# Substitutions in a nanobody designed against a CENP-V/GFA domain-containing protein

Target, a CENP-V/GFA domain-containing protein from Pseudomonadota: MTVMLTGQCQCGAIRYTVQGDPAYSALCHCGDCRASAGAPMVGWALFPEDKLIISGEPVSYRSSENAIRQFCGTCGTGLFYRNPVVFPGGIDLQTATLDDQDAIPPQAHIQWAEAAPWVKAIQDLPRFDRYPEAP

Starting nanobody (VHH): EVQLVESGGGLVQPGRSLTLSCAASGFTVSSYVMGWYRQAPGKQRELVAAIVNGLPFYADSVKGRFTISRDNAKNSIYLQMNSLRPEDTALYYCARLKNIFFYEKPEYWGQGTQVTVSS

In silico complex, binder last:
């Protein structure tokens, strides 16, 4: 039985389906991923490119000689990363854009040396199910 | 001792097929990311195909023509090369990669097997 997953940008202009399991799922802490997403870390899952079908037209940004980041031009949601030198024939999708947020949990942290120091203790922060109550 | 031994190279005419084999010893191929690289004269060594957690990945230049596979019982990986072109002429290496995140260069290489495609 083949698993089919779906995802989309915030506004729905870009949608995708992906077939099968990823080669990996990881949380990346590198400076480029943080800057690109405006977030302390980014979840990525790597698939063979032919397992992914994209509807809509993401905007491409060439972030280095071989790296291409794709996002929705309407709402700004980051979606895909390609690097034909590092991952020929592969595509990384941002796992936070999956319709089922629990479908592909991360298996590891990568680029951990670049993680913000406070991220390493994030589990120690107080947790509120909604906003904190006023004193 | 880790060893990778390639075989199956040769001189073939355009449009023909070859199967490259890589016999591994000193480790279990299923526990690592394994790949095929090639280096044409005067060119940089390039990744042609890899198996990452059982999933195959291919460079655009070979997609649809080449197939990487793994036989865990024989501790071997293979590269089936169909519809060969003169541009595929290169020294082909079997490699054990460090990981799919940071493989600037593999941990171990084989000696390479020459593939020459010409009329």
């Amino acid at each position: 039985m083949t698993v089919m997953l779906t995802g989309q940008c915030q506004c729905g202009a870009i949608r995708y389906t992906v077939q099968g399991d990823p080669a990996y799922s990881a949380l990346c802490h590198c400076g480029d991923c943080r800057a690109s997403a405006g977030a302390p870390m980014v979840g990525w899952a790597l698939f063979p490119e032919d397992k992914l079908i994209i509807s809509g037209e993401p905007v491409s940004y060439r972030s280095s000689e071989n790296a291409i980041r794709q996002f929705c031009g309407t709402c700004g949601t980051g979606l895909f990363y390609r690097n034909p030198v590092v991952f020929p024939g592969g595509i990384d999708l941002q796992t936070a854009t999956l319709d089922d947020q629990d479908a592909i949990p991360p298996q590891a942290h990568i680029q951990w040396a670049e993680a913000a120091p406070w991220v390493k203790a994030i589990q120690d922060l107080p947790r509120f199910d909604r906003y904190p109550e006023a004193p | 001792e880790v060893q990778l031994v390639e075989s199956g190279g040769g001189l073939v005419q355009p449009g023909r097929s070859l199967t490259l084999s890589c016999a591994a010893s000193g480790f279990t191929v299923s526990s690592y990311v394994m790949g095929w690289y090639r280096q044409a004269p005067g060119k940089q060594r390039e990744l042609v195909a890899a198996i990452v957690n059982g999933l195959p990945f291919y460079a655009d230049s070979v997609k649809g023509r080449f197939t990487i596979s793994r036989d865990n019982a024989k501790n071997s990986i293979y590269l089936q090369m169909n519809s060969l072109r003169p541009e595929d002429t290169a020294l082909y290496y079997c490699a054990r990669l460090k990981n799919i995140f940071f493989y600037e260069k593999p941990e171990y290489w084989g000696q390479g097997t020459q593939v020459t495609v010409s009329s």

The site on the target combined strand residues, including Ala23, Tyr24, Leu46, Phe47, Pro48 and Ile110, with a largely nonpolar loop spanning Val86 to Gly89. In the starting binder, CDR2 residues Val52, Asn53, Leu55 and Phe57 gathered around target Ala23, while framework Leu47 rested on target Pro88. From CDR3, Ile100 and Phe101 met target Tyr24, and Tyr103 lay against target Val86.

Residues are numbered sequentially along each chain, without an antibody numbering scheme. All structures and binding outcomes were computational estimates, and none was measured.

## Phenylalanine 57 to arginine, phenylalanine 102 to aspartate and tyrosine 103 to leucine

The predicted binding outlook for this mutant was strongly negative, and it could not be placed reliably on the target. Binder Phe57 had covered target Ala23, Leu46, Phe47, Pro48 and Gly90, and binder Tyr103 had touched target Val86, whereas Phe102 had no stable partner. A charged arginine probably suited the nonpolar patch poorly, but the effects of the three substitutions could not be separated.

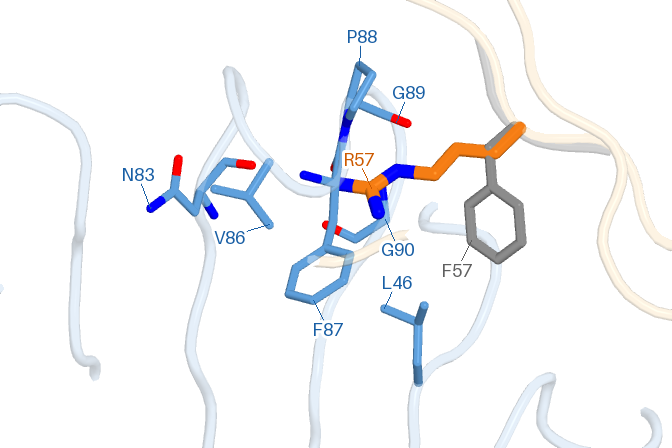
Phenylalanine 57 (gray) to arginine (orange), overlaid on the earlier pose, with target residues including Leu46, Phe87 and Gly90 in blue. The close-ups each come from a single predicted structure, whose polar contacts are dashed; a bond that most other predictions lack is treated as absent in the text.

## Valine 52 to threonine

Relative to the starting design, this substitution was predicted to weaken the association greatly. Binder Val52 had packed against target Ala23, and the mutant gave no dependable pose. Threonine has nearly the shape of valine but exchanges a methyl for a hydroxyl, which suggested a penalty for burying a polar group against the alanine.

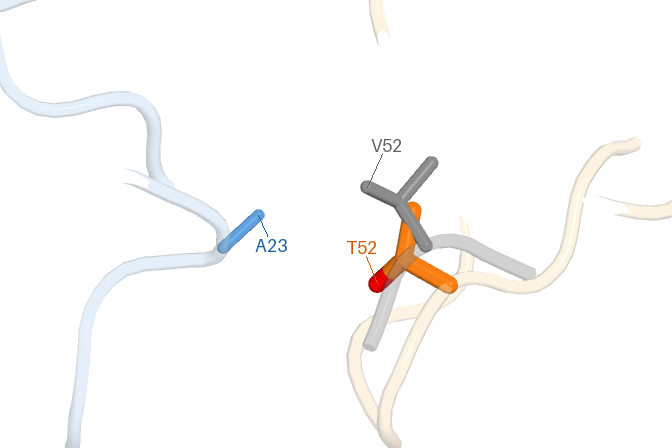
Valine 52 to threonine on the earlier pose, beside target Ala23.

## Glutamate 104 to leucine

The computed call for this mutant was no appreciable difference. Binder Glu104 had made no consistent contact, whereas leucine packed against target Phe87 and formed a backbone-to-backbone hydrogen bond with target Val86. Binder Phe57 also reached target Phe87, and binder Phe102 engaged target Tyr24 and Trp44. The added contacts brought no evident benefit, and the starting design was retained.

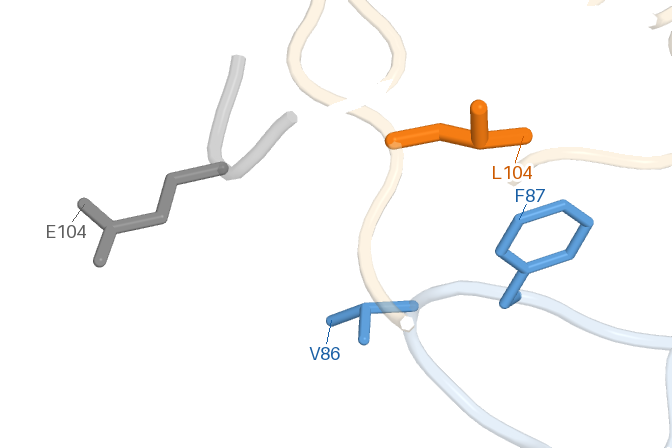
Glutamate 104 to leucine in the new pose, with target Val86 and Phe87.

## Phenylalanine 57 to methionine, phenylalanine 102 to tyrosine and tyrosine 103 to methionine

The modelled outlook for these substitutions was very unfavorable. No credible complex remained in which to follow the former contacts of binder Phe57 and Tyr103. Methionine is nonpolar but flexible, so hydrophobicity alone may not have replaced the flat, rigid rings, although the change at position 102 could also have contributed.

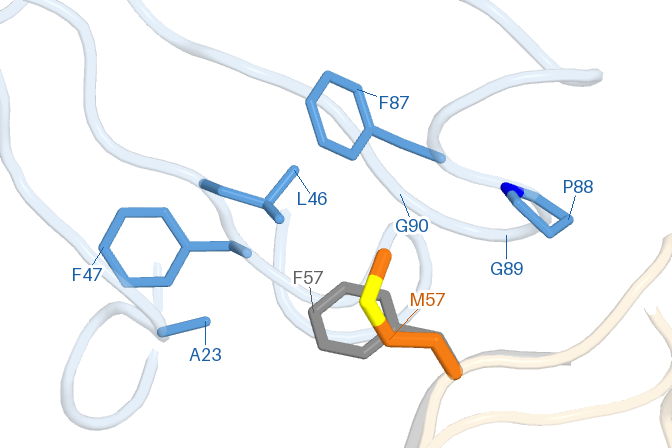
Phenylalanine 57 to methionine on the earlier pose, with target residues including Ala23, Leu46 and Phe47.

## Alanine 59 to arginine, phenylalanine 102 to serine and lysine 105 to tyrosine

Compared with the starting design, these substitutions strengthened the predicted association, and the mutant became the best design so far. Binder Ala59 had only grazed target Pro88, whereas the longer arginine packed against it. Positions 102 and 105 had no persistent target contact before or after.

Elsewhere, binder Leu47, Ala50 and Phe57 gained contact with target Phe87, while binder Tyr58 lost its backbone hydrogen bond to target Gly89. Closer packing around the target loop plausibly outweighed that loss, but no single substitution could be credited.

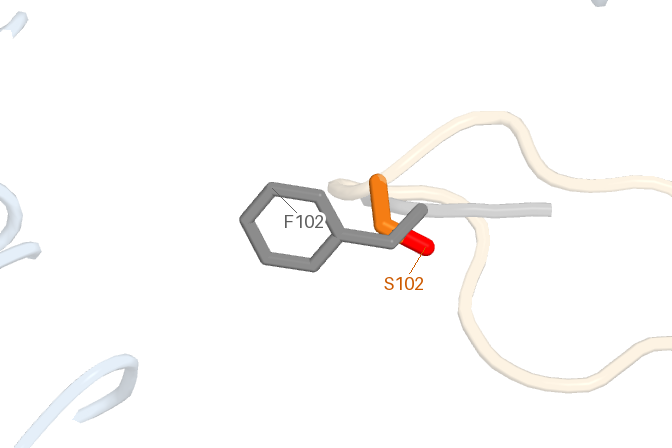
Phenylalanine 102 to serine in the new pose, with no target residue near enough to draw.

## Tyrosine 58 to glutamine, phenylalanine 101 to glycine and tyrosine 103 to asparagine

The call on predicted binding was far worse, and the mutant's placement was uncertain. In the best design so far, binder Phe101 lay on target Tyr24, Ala26 and Ile110. Binder Tyr103 packed among target Tyr81, Asn83, Val86 and Phe87 and hydrogen-bonded to target Asp92. Removing both rings probably cost much of the CDR3 packing, while the part played by the peripheral binder Tyr58 was unresolved.

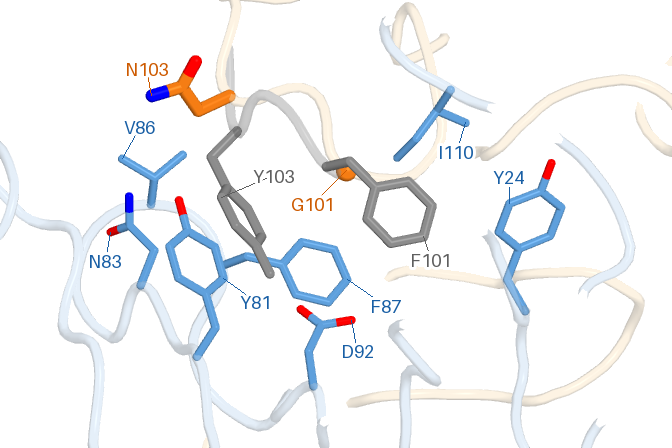
Tyrosine 103 to asparagine and phenylalanine 101 to glycine on the earlier pose, with target residues including Tyr24, Tyr81, Asp92 and Ile110.

## Phenylalanine 57 to arginine

The expected binding outlook for this substitution alone was strongly negative. Binder Phe57 had sat among target Ala23, Leu46, Phe47, Pro48, Phe87 and Gly90, and arginine left no trustworthy pose. That patch offered no acidic side chain to compensate a buried positive charge, a likely reason why one change was enough.

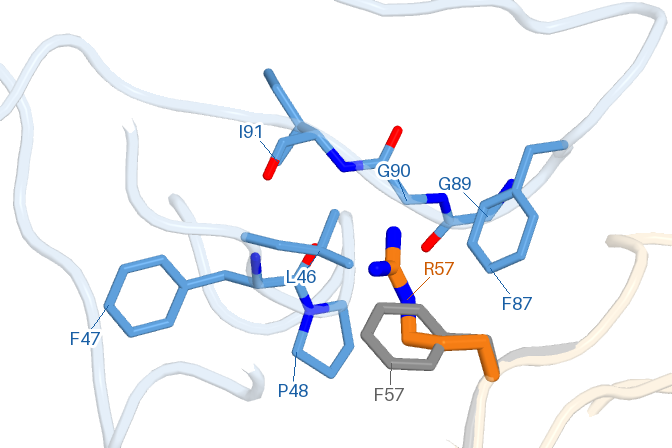
Phenylalanine 57 to arginine on the earlier pose, with target residues including Leu46, Phe47, Pro48 and Phe87.

## Phenylalanine 57 to isoleucine

Relative to the best design so far, isoleucine sharply weakened the computed association. It too failed to give a well-defined complex, despite being nonpolar. The shorter, branched side chain presumably could not span the target's strands and loop as the ring had, implying that shape mattered as well as polarity.

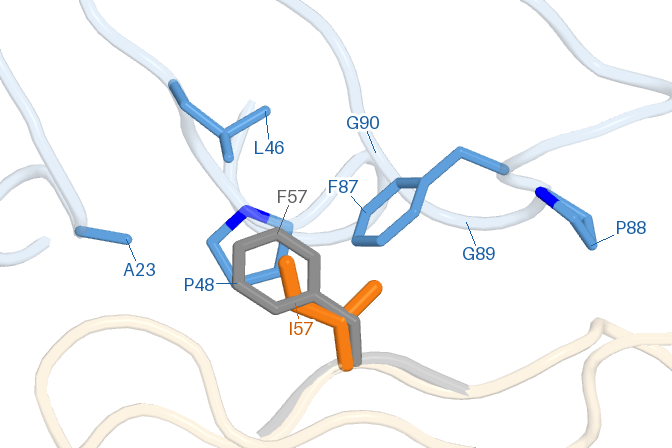
Phenylalanine 57 to isoleucine on the earlier pose, with target residues including Ala23, Leu46 and Phe87.

## Tyrosine 58 to phenylalanine

This mutant was called worse in the prediction. Binder Tyr58 had brushed target Pro88 and Gly89, whereas phenylalanine held no regular contact and the binder adopted a different pose. Such marginal contacts did not explain the cost of removing the hydroxyl.

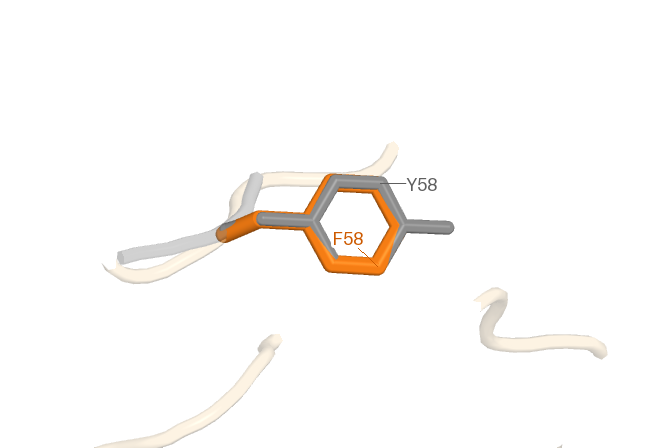
Tyrosine 58 to phenylalanine in the new pose, with no target residue within drawing range.

## Phenylalanine 57 to arginine, arginine 59 to alanine and tyrosine 103 to leucine

The predicted outlook was very poor, and no binding mode could be assigned with confidence. The substitutions removed the binder's Phe57 ring, the arginine that lay on target Pro88, and the tyrosine that bonded to target Asp92. Arginine 57 had been highly damaging by itself, so little could be inferred about the other two changes.

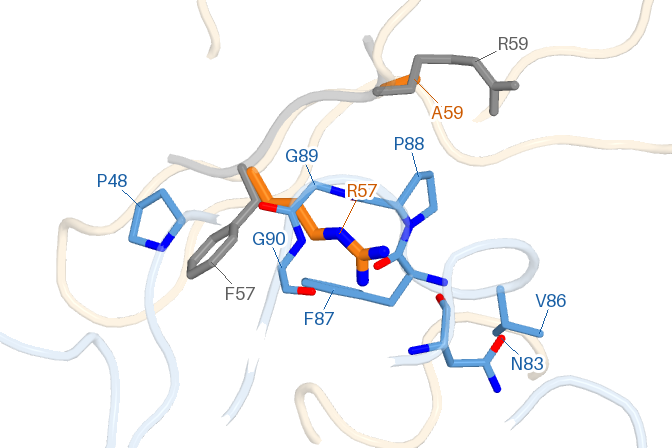
Phenylalanine 57 to arginine and arginine 59 to alanine on the earlier pose, with target residues including Pro48, Phe87 and Pro88.

## Phenylalanine 101 to leucine

Against the best design so far, this substitution left the modelled association essentially unaltered and was not carried forward. Leucine kept the contacts with target Tyr24 and Ile110 but not Ala26. Binder Leu55 shifted from target Pro48 to Pro22, and binder Tyr103 lost target Val86. An aliphatic side chain apparently supplied enough nonpolar surface at position 101.

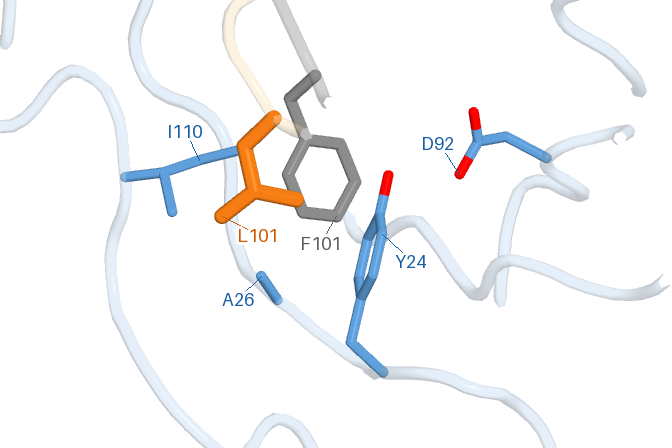
Phenylalanine 101 to leucine, with target Tyr24, Ala26, Asp92 and Ile110.

## Valine 52 to threonine, leucine 97 to alanine and tyrosine 103 to leucine

The computed call was far worse, with no reliable arrangement of the two proteins. Binder Val52 had contacted target Ala23, and binder Leu97 and Tyr103 had both touched target Phe87. Threonine 52 alone had produced a similar result and may have masked any effect of the other substitutions.

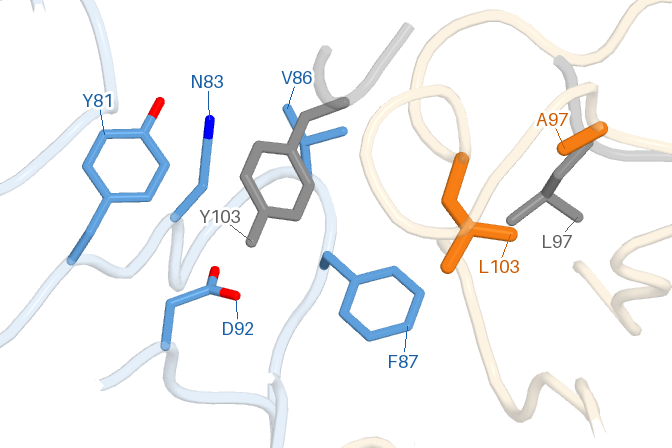
Tyrosine 103 to leucine and leucine 97 to alanine on the earlier pose, with target residues including Tyr81, Phe87 and Asp92.

## Leucine 55 to glutamine, tyrosine 58 to methionine and tyrosine 103 to arginine

The binding outlook was predicted to be strongly negative. At binder position 55, packing on target Ala23 and Pro48 gave way to a hydrogen bond with the backbone of target Asp21. Binder Met58 remained as peripheral as the tyrosine had been. Binder Arg103 retained only target Val86, losing Tyr81, Asn83, Phe87 and the hydrogen bond to Asp92, with no salt bridge in its place.

Target Phe87 also lost binder Leu47 and Ala50 while gaining binder Val52. Taken together, the polar replacements seemed to give up more packing than a new hydrogen bond could repay.

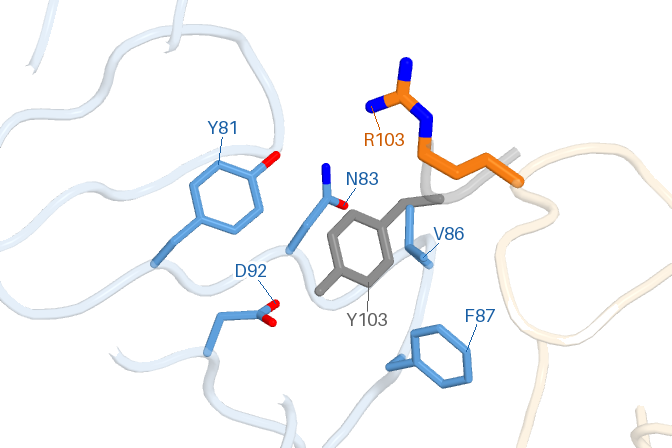
Tyrosine 103 to arginine, with target Tyr81, Asn83, Val86, Phe87 and Asp92.

## Leucine 55 to proline, phenylalanine 57 to arginine and arginine 59 to alanine

Relative to the best design so far, these substitutions greatly weakened the predicted association and yielded no convincing complex. Binder Leu55 and Phe57 had shared target Ala23 and Pro48, while binder Arg59 had met target Pro88. Proline may have distorted CDR2, but arginine 57 was probably sufficient to account for the result.

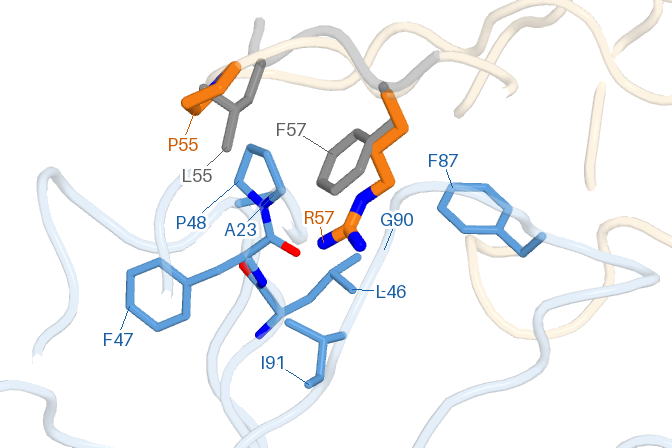
Phenylalanine 57 to arginine and leucine 55 to proline on the earlier pose, with target residues including Ala23, Leu46 and Pro48.

## Phenylalanine 101 to tyrosine

The modelled call was far worse, and the pose was left undetermined. Binder Phe101 had rested against target Tyr24, Ala26 and Ile110. Because leucine had been tolerated there, the added hydroxyl may have been too polar for this surface or made the side chain too long.

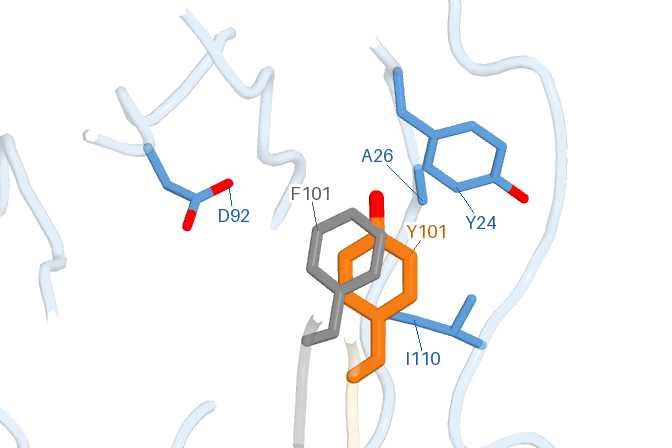
Phenylalanine 101 to tyrosine on the earlier pose, with target Tyr24, Ala26, Asp92 and Ile110.

## Leucine 97 to glycine

The predicted binding outlook was strongly positive, and this mutant became the best design so far. Binder Leu97 had packed against target Phe87, whereas glycine made no lasting contact. Binder Val52 now reached Phe87, binder Leu55 moved from target Pro48 to Pro22, and binder Tyr103 lost target Val86.

These exchanges did not by themselves explain so large a gain. The leucine may have crowded target Phe87, or glycine may have let the base of CDR3 adopt a more favorable conformation.

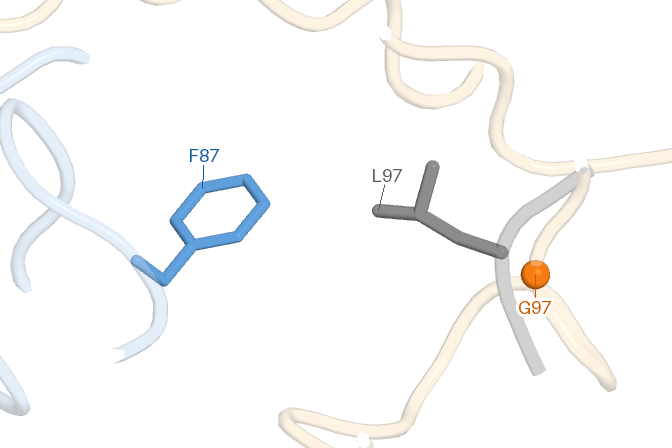
Leucine 97 to glycine, beside target Phe87.

## Glutamate 104 to leucine in the glycine 97 background

Relative to the best design so far, this substitution strengthened the computed association and was carried forward. Binder Glu104 had lacked a stable partner, while leucine added nonpolar packing against target Phe87. Binder Tyr103 gained target Leu46, binder Tyr105 gained target Val86, and binder Phe101 exchanged target Ala26 and Ile110 for Gln107. The same substitution had been neutral in the starting design, so its value apparently depended on the intervening changes.

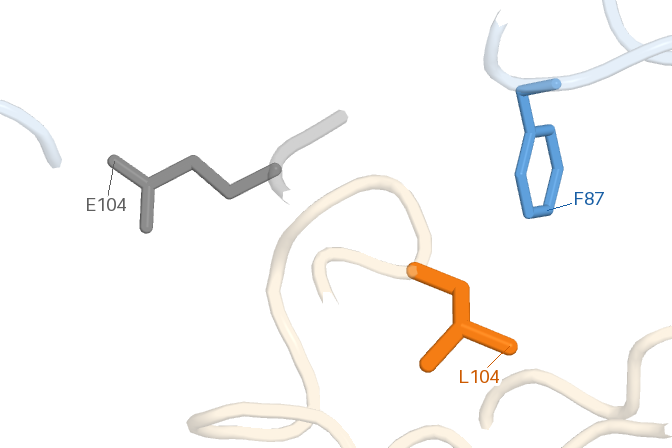
Glutamate 104 to leucine in the new pose, beside target Phe87.

## Tyrosine 58 to phenylalanine in the glycine 97 and leucine 104 background

The call on predicted binding was no real difference, and tyrosine was retained. Both rings only skimmed target Pro88 and Gly89, and binder Phe101 regained target Ile110 in the mutant. The hydroxyl, whose removal had been costly earlier, appeared dispensable in this background.

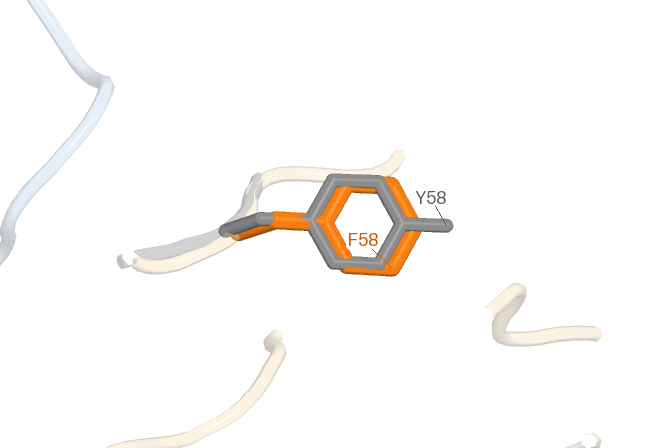
Tyrosine 58 to phenylalanine, with no target residue close enough to be shown.

## The final design and the preferences of the target

Best design overall: EVQLVESGGGLVQPGRSLTLSCAASGFTVSSYVMGWYRQAPGKQRELVAAIVNGLPFYRDSVKGRFTISRDNAKNSIYLQMNSLRPEDTALYYCARGKNIFSYLYPEYWGQGTQVTVSS

This nanobody carried alanine 59 to arginine, leucine 97 to glycine, phenylalanine 102 to serine, glutamate 104 to leucine and lysine 105 to tyrosine. It was predicted to bind far better than the starting design, and its interface was modelled with confidence. Binder Leu47, Ala50, Val52, Phe57, Tyr103 and Leu104 surrounded target Phe87. Binder Asn53 hydrogen-bonded to the backbone of target Ala23, and binder Lys63 formed a salt bridge with target Asp50.

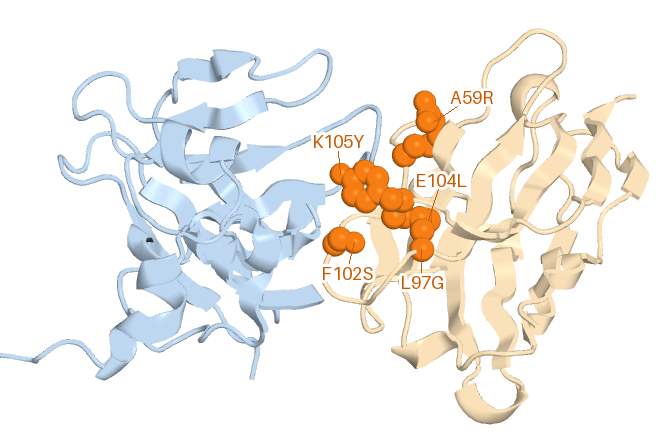
The final complex, with the target in pale blue, the binder in pale orange and the side chains that differ from the start as orange spheres.

The predictions favored a largely nonpolar binder surface that enclosed target Phe87 and covered the neighboring strands. In CDR2, this meant phenylalanine at 57 and valine at 52, supported by Leu55 and Arg59. In CDR3, it meant glycine at 97, phenylalanine or leucine at 101 and, once the other changes were present, leucine at 104. Tyrosine at 103 combined ring packing with a hydrogen bond to target Asp92, and every mutant lacking it fared much worse, although it was never replaced alone.

The predictions disfavored arginine or isoleucine at binder position 57, an added hydroxyl at 52 or 101, and the bulk of leucine at 97. More contacts did not always mean better predicted binding, and substitutions at 58 and 104 had to be judged in the sequence that carried them.